# Editing a nanobody against a bacterial PIN domain protein

The target is a bacterial PIN domain protein: MLIYLDNCCFNRPFDNQSQLKIEVESKAKLLIQAKILNKEYELCWSYMLDYENSINPFTDRKNRISKWKQLSSVNCDKKNKAIIEISKGLLEKGLKIKDSVHVACAIYCKCEYFITTDMGILNKKVDDIKIVDPLEFIRRENL

The starting nanobody, numbered sequentially along its chain: QVQLVESGGGLVQPGRSLRLSCAASGYTLKNSETAWYRQAPGKQRELVASILGDDLTDYADSVKGRFTISRDNGKNTVYLQMNSLKPEDTAVYYCNVEDINYWGQGTQVTVSS

A model of the two together, with the target as the first chain:
């Protein structure tokens, strides 16, 4: 199964958990990451993830995310006309411009799931791919 | 050090055009997301237009068809061409590099008879 993780899903859990939802969501992220490490899921990478990591000001986070790229089995490593056309359709559905590229890359690479915690993406009606938060993914996959 | 300098604002009559410029230094705009926002008195700042790379632009519904965002990579400058200006377009216009959340000082656009 090929999955695409939005950049927010690579962050380490908070040390200070002020809300139960944030804590449970962090545990779900860690479980998904463990399944990727164990080769139970295939990870999709993209040029948009490369770009966002390149401008990451926190060196420890940048290095951690770069290690995840090395574990990916599919890499959408450059933009093309098909991705741009998919992105334009997603912009019309109300996604932000960078989010539209992330989701377009996942659709282009035929990912089964796009996993994110961004409500701006989760609240949009995108039919071409399953867009879920980490908890909903765990529920759908009976983990 | 990053700097964004907006220019091209002014007072114009309804139906006229203005071209705003956002010249960047200390940061290369070519592959980044750059946007124009505006804020009218007593209102929240709103997105007007954005550009990502060479291929993707997005516009607020209120300006679609009248405004065009573009970039000159040689000058490291993003433009907003504003045609068919209306009194409702009166605001301070800000340039923003979304990638680093950096803002210019703004330029005033006033549309009145």
């Amino acid at each position: 199964m090929l999955i695409y993780l939005d950049n927010c899903c690579f962050n380490r859990p908070f040390d200070n958990q002020s809300q139960l939802k944030i804590e449970v969501e962090s545990k779900a992220k860690l479980l998904i990451q463990a399944k990727i490490l164990n080769k139970e899921y295939e990870l999709c990478w993209s040029y948009m993830l490369d770009y966002e990591n390149s401008i990451n000001p926190f060196t420890d986070r940048k290095n951690r995310i770069s290690k995840w790229k090395q574990l990916s089995s599919v890499n959408c490593d450059k933009k093309n006309k098909a991705i741009i056309e998919i992105s334009k359709g997603l912009l019309e559905k109300g996604l932000k411009i960078k989010d539209s590229v992330h989701v377009a890359c996942a659709i282009y690479c035929k990912c089964e799931y796009f996993i994110t915690t961004d409500m701006g993406i989760l609240n949009k009606k995108v039919d071409d791919i399953k867009i879920v938060d980490p908890l909903e993914f765990i529920r759908r996959e009976n983990l | 050090q990053v700097q964004l300098v907006e220019s091209g604002g002014g007072l114009v009559q309804p139906g006229r055009s203005l071209r705003l410029s956002c010249a960047a230094s200390g940061y290369t705009l070519k592959n980044s997301e750059t946007a124009w926002y505006r804020q009218a008195p007593g209102k929240q700042r709103e997105l007007v237009a954005s550009i990502l790379g060479d291929d993707l632009t997005d516009y607020a519904d209120s300006v679609k068809g009248r405004f065009t965002i573009s970039r000159d990579n040689g000058k490291n400058t993003v433009y907003l061409q504003m045609n068919s200006l209306k009194p409702e377009d009166t605001a301070v216009y800000y340039c923003n590099v979304e990638d680093i959340n950096y803002w210019g000082q703004g330029t005033q656009v006033t549309v009145s008879s």

Every structure and every effect on binding described here comes from computation, not from experiment.

1. The mutant carrying L52F and D58E is predicted to bind worse than the starting design. In the nanobody's CDR2 loop, Leu52 originally rests against target Ile97 and Lys98, while Asp58 grazes target Leu91 and Ile97. Both replacements are larger, but the mutant has no reliable pose and neither edit can be blamed alone.

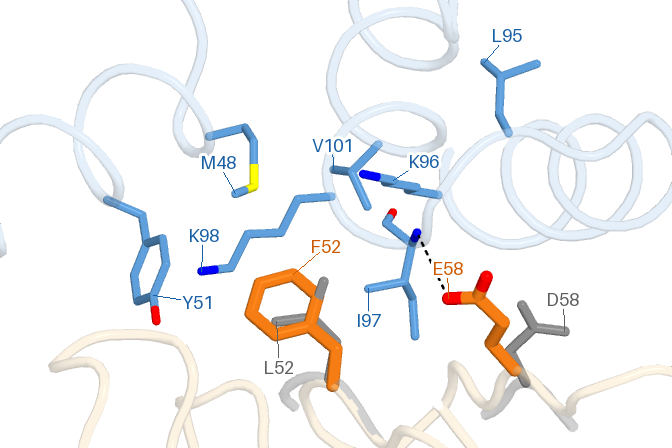
L52F and D58E near target Ile97 and Lys98, with old side chains in gray, new ones in orange and target residues in blue. Only one of the repeated predictions is pictured each time, with dashes for its possible hydrogen bonds; the text goes by what most predictions agree on, which may be fewer bonds.

2. E33L, in CDR1, is predicted to bind more tightly and becomes the running best. Like the glutamate, leucine lies against target Ile97 and Lys98, and an uncharged side chain may suit the hydrophobic isoleucine better. Nearby, target Lys98 switches its salt bridge from binder Asp99 to binder Glu98.

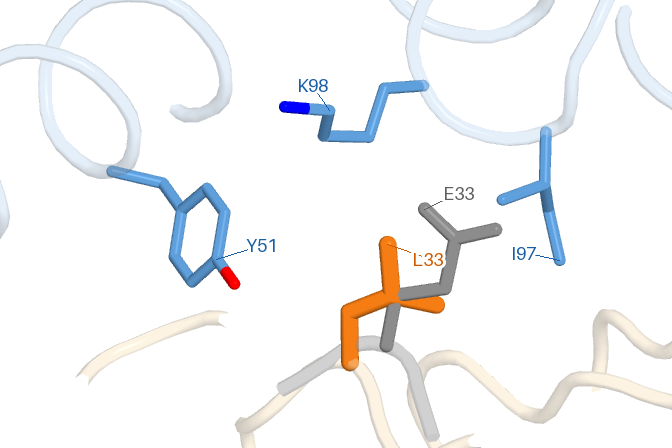
E33L beside target Tyr51, Ile97 and Lys98.

3. Together, N31Y and D55Y are predicted to be harmful. Binder position 31 only brushes target Tyr51 before and after. Tyr55 still touches target Lys79 and Ile84 but cannot form the aspartate's salt bridge to that lysine. The lost charge pair is a plausible cause, though the edits are not tested separately.

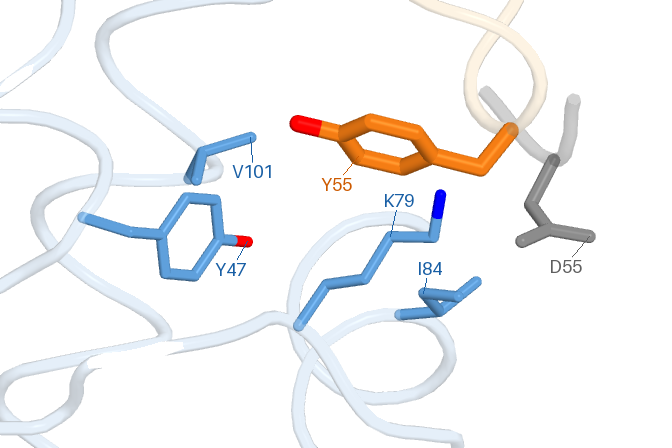
D55Y beside target Lys79 and Ile84.

4. L52N is predicted to bind far more weakly. The mutant cannot be placed on the target with confidence, so its contacts are unknown. Asparagine is close to leucine in size but polar, which suggests that the contact with target Ile97 needs a hydrophobic partner.

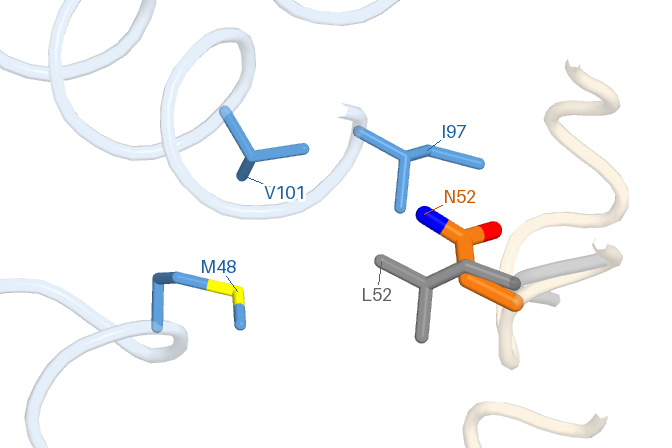
L52N laid onto the earlier pose, near target Met48, Ile97 and Val101.

5. L33H is predicted to be helpful and is carried forward. Histidine keeps the leucine's contacts with target Ile97 and Lys98, so the benefit may come through its neighbors. Binder Leu52 gains contact with target Met48 and Lys98, and binder Asp99 recovers its salt bridge to that lysine.

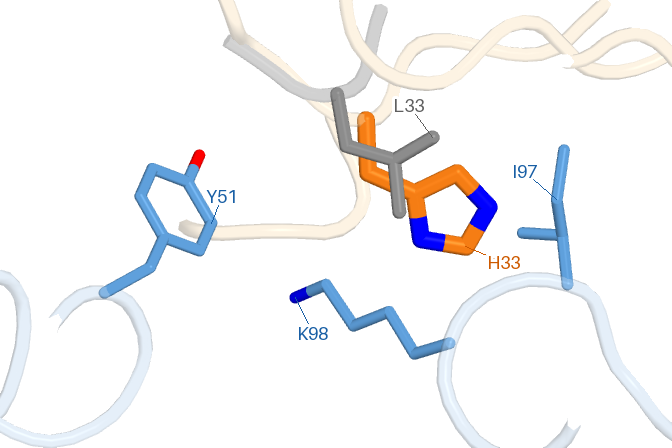
L33H beside target Tyr51, Ile97 and Lys98.

6. With N31D and S32G, the nanobody is predicted to bind better, and both edits join the running best. These CDR1 positions only skim target Tyr51 in either version, so the contacts do not explain the gain. Aspartate adds negative charge and glycine frees the backbone, and either could matter.

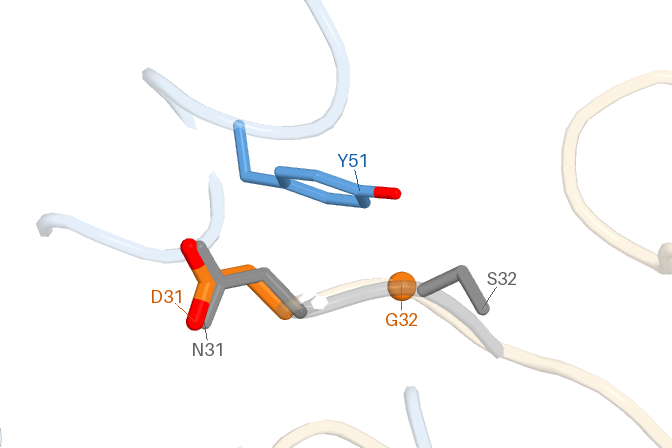
N31D and S32G near target Tyr51.

7. S50Q is predicted to be harmless but no improvement, and it is not kept. In CDR2, the longer glutamine settles against target Ile97, which serine hardly reaches. Shifts elsewhere may offset this: binder Asp55 loses its packing against target Lys79, and binder Leu56 trades target Ile84 for Leu91.

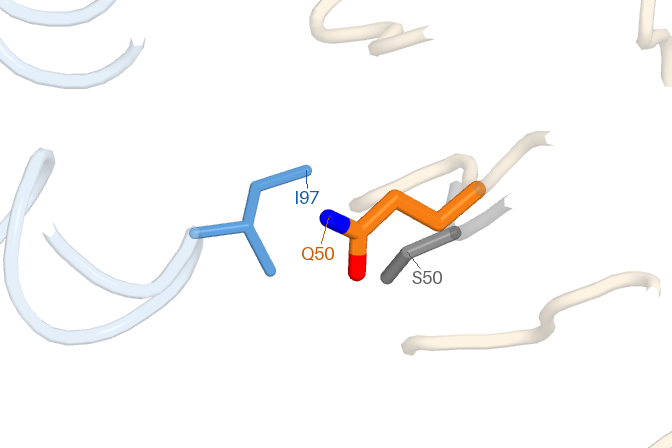
S50Q beside target Ile97.

8. D99M, in CDR3, is predicted to bind far worse. The aspartate hydrogen-bonds to target Tyr51, lies against that ring and target Ile55, and forms a salt bridge with target Lys98. Methionine has no charge and hydrogen-bonds poorly, a likely explanation, although the mutant yields no dependable pose.

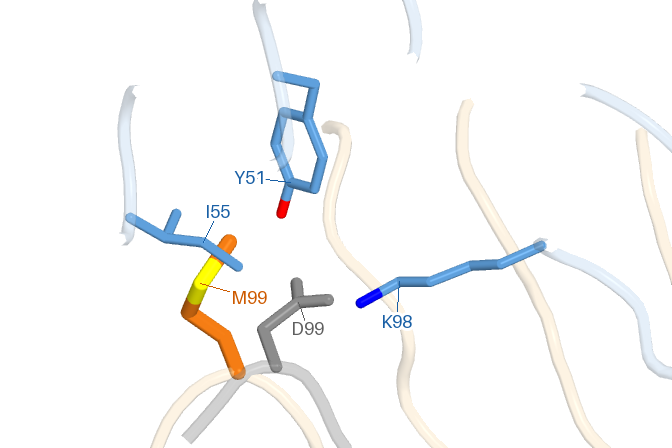
D99M laid onto the earlier pose, near target Tyr51, Ile55 and Lys98.

9. L56I is predicted to bind more weakly. This CDR2 leucine nestles among target Ile84, Ser87, Lys88 and Ile97, whereas isoleucine retains only Ile97. The side chains are equal in size and both hydrophobic, so shape probably decides: isoleucine branches nearer the backbone and seems to fill this space less well.

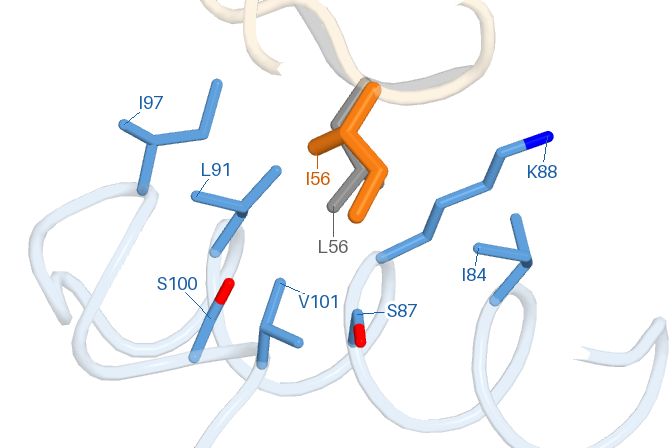
L56I among target Ile84, Ser87, Lys88, Leu91 and Ile97.

10. Combining H33L with D99E is predicted to be helpful, giving a new running best. Leu33 makes a backbone hydrogen bond to target Tyr51 in place of histidine's contacts with target Ile97 and Lys98. Glu99 stays against target Tyr51 and Ile55 but lacks the aspartate's hydrogen bond and salt bridge. Meanwhile, binder Asp54 gains a salt bridge to target Lys79, and binder Leu56 and Asp58 reach target Leu91 and Ile97, respectively. A snugger CDR2 may explain the gain, but neither edit can claim it alone.

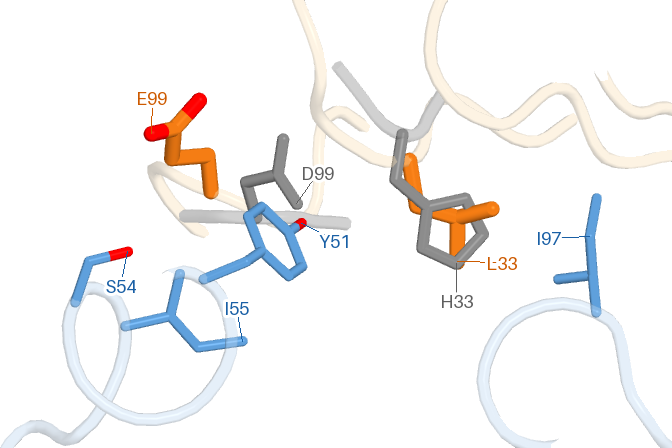
H33L and D99E near target Tyr51, Ile55 and Ile97, with the old binder laid onto the new pose.

11. L52V is predicted to bind much more weakly, and no trustworthy pose emerges. Valine is hydrophobic but shorter than leucine, and may fail to reach target Ile97. Taken with L52N, this suggests that binder position 52 needs suitable length and shape as well as a nonpolar surface.

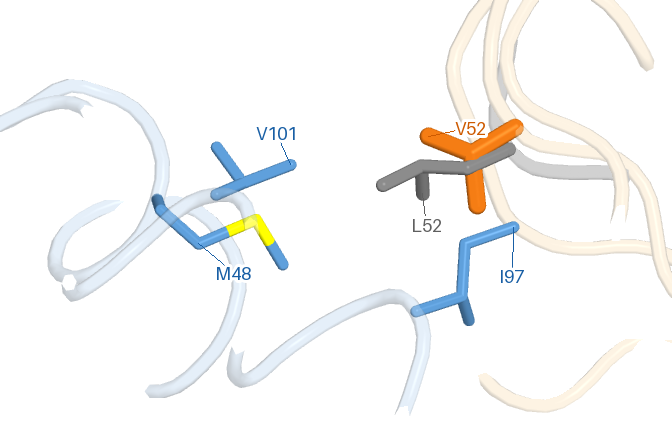
L52V laid onto the earlier pose, near target Met48, Ile97 and Val101.

12. The pair S50W and E98Y is predicted to be very harmful. In the running best, binder Glu98 hydrogen-bonds to target Tyr51, touches target Ile55 and pairs with target Lys98. Tyrosine removes that charge, while tryptophan adds bulk where serine grazes target Ile97. With the mutant's placement uncertain, the cause stays unresolved.

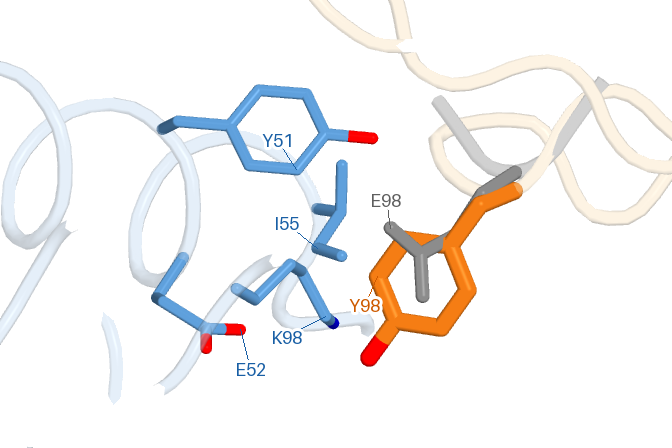
E98Y laid onto the earlier pose, near target Tyr51, Ile55 and Lys98.

13. S50N is predicted to bind about as well as the running best, which stays in place. Asparagine makes fuller contact with target Ile97 than serine does. As with glutamine, setting a polar amide against this hydrophobic side chain appears to earn little.

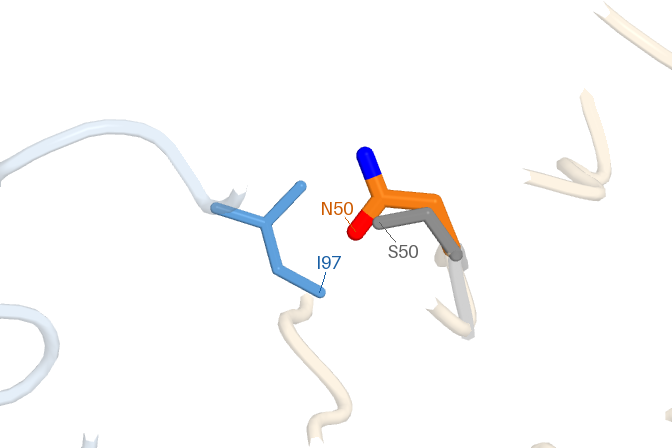
S50N beside target Ile97.

14. The mutant with L33K and L52F is predicted to bind far worse. Lys33 touches target Ile97 but loses the backbone hydrogen bond to target Tyr51. Phe52 spreads beyond target Ile97 to Met48, Tyr51 and Val101, yet binder Asp55 loses packing against target Lys79, as does binder Leu56 against target Lys88 and Leu91. The ring may displace its neighbors, or the added positive charge may be unwelcome among the target's lysines.

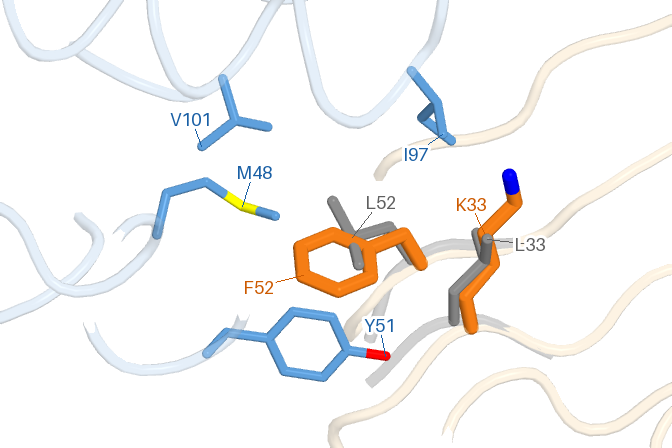
L33K and L52F near target Met48, Tyr51, Ile97 and Val101.

15. E98I is predicted to be roughly neutral and is not adopted. Isoleucine gives up the glutamate's hydrogen bond and salt bridge to lean on target Met48 and Tyr51, and the pose shifts. Target Lys79 loses its salt bridge with binder Asp54 but gains backbone hydrogen bonds with binder Thr28 and Lys30. The new contacts may balance the losses.

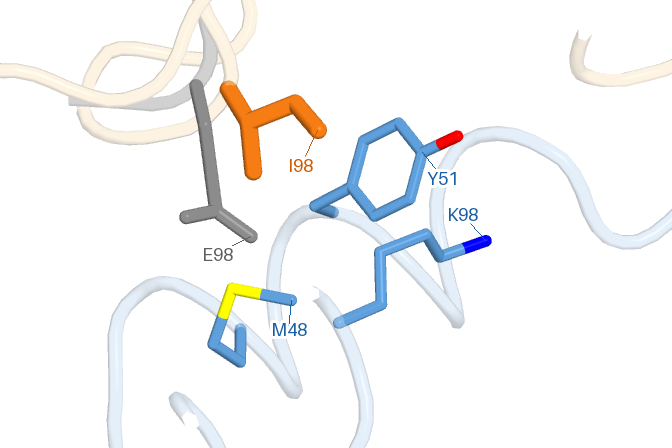
E98I near target Met48, Tyr51 and Lys98, with the old binder laid onto the new pose.

16. With L56F and E98V, the nanobody is predicted to bind far more weakly, and it adopts a different pose. Phe56 keeps target Lys88 and Leu91 and adds Glu92, but leaves Ile84, Ser87 and Ile97. Val98 swaps glutamate's polar bonds for contact with target Met48 and Tyr51. Because isoleucine is tolerated there, suspicion falls on the bulky Phe56, though this mutant cannot prove it.

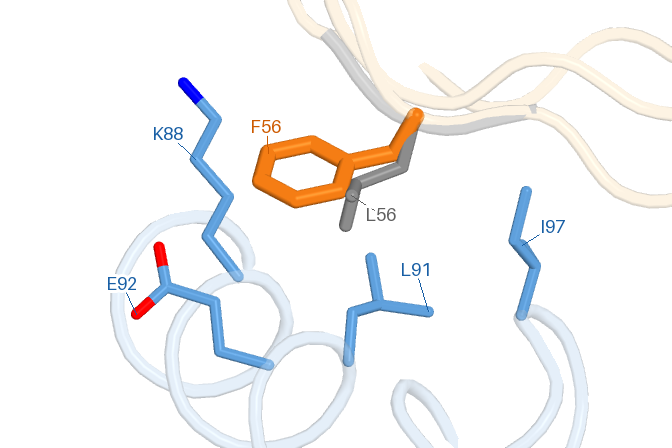
L56F near target Lys88, Leu91, Glu92 and Ile97, with the old binder laid onto the new pose.

17. I51W with D58M, both in CDR2, is predicted to be strongly harmful. Beforehand, binder Ile51 hardly meets target Ile97, and binder Asp58 rests against target Leu91 and Ile97. Tryptophan might distort the loop, but there is no reliable pose to show this or to separate the edits.

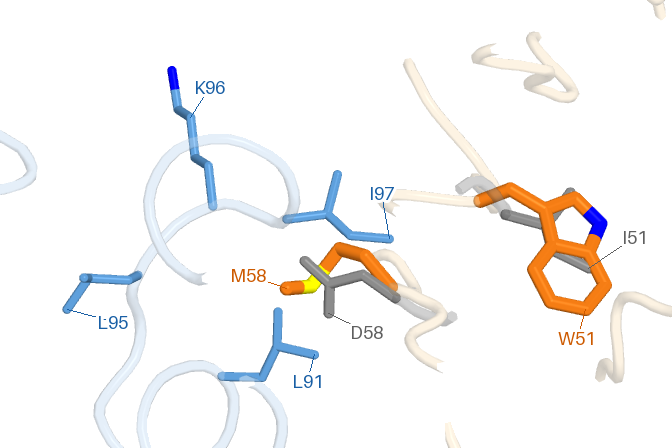
I51W and D58M laid onto the earlier pose, near target Leu91 and Ile97.

The overall best is mutant 10, which carries N31D, S32G, E33L and D99E relative to the start. Its interface is modelled with confidence, and it is predicted to bind far more tightly than the starting nanobody.

Its sequence: QVQLVESGGGLVQPGRSLRLSCAASGYTLKDGLTAWYRQAPGKQRELVASILGDDLTDYADSVKGRFTISRDNGKNTVYLQMNSLKPEDTAVYYCNVEEINYWGQGTQVTVSS

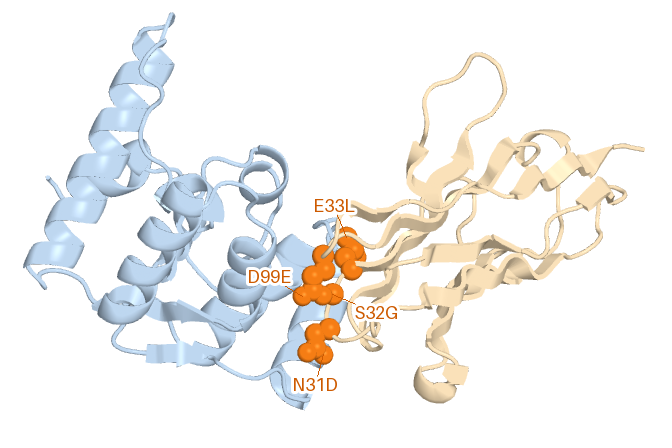
The final complex, with the target in pale blue, the binder in pale orange and side chains that differ from the start as orange spheres.

Against this target, the predictions favor closely fitted hydrophobic contacts flanked by acidic side chains. Binder Leu52 covers target Ile97, and binder Leu56 sits among target Ile84, Ser87, Lys88, Leu91 and Ile97, with binder Asp58 alongside. Leucine is preferred at both 52 and 56: the polar, shorter or differently branched replacements tried fare worse, as does every mutant containing phenylalanine there.

Around this center, binder Asp54 and Asp55 pair with target Lys79. Binder Glu98 and Glu99 lie against target Tyr51 and Ile55, and Glu98 also hydrogen-bonds to the tyrosine and pairs with target Lys98. An acid is favored at binder position 99, whereas position 98 accepts isoleucine in a shifted pose. In CDR1, the predictions favor leucine or histidine at 33, and Asp31 with Gly32 as a pair.

The edits to avoid are those that disturb the CDR2 leucines, remove the acid at binder position 99 or probably 55, or add aromatic bulk, although aromatics appear only in paired edits. Extra contact alone, as at binder position 50, brings no predicted gain.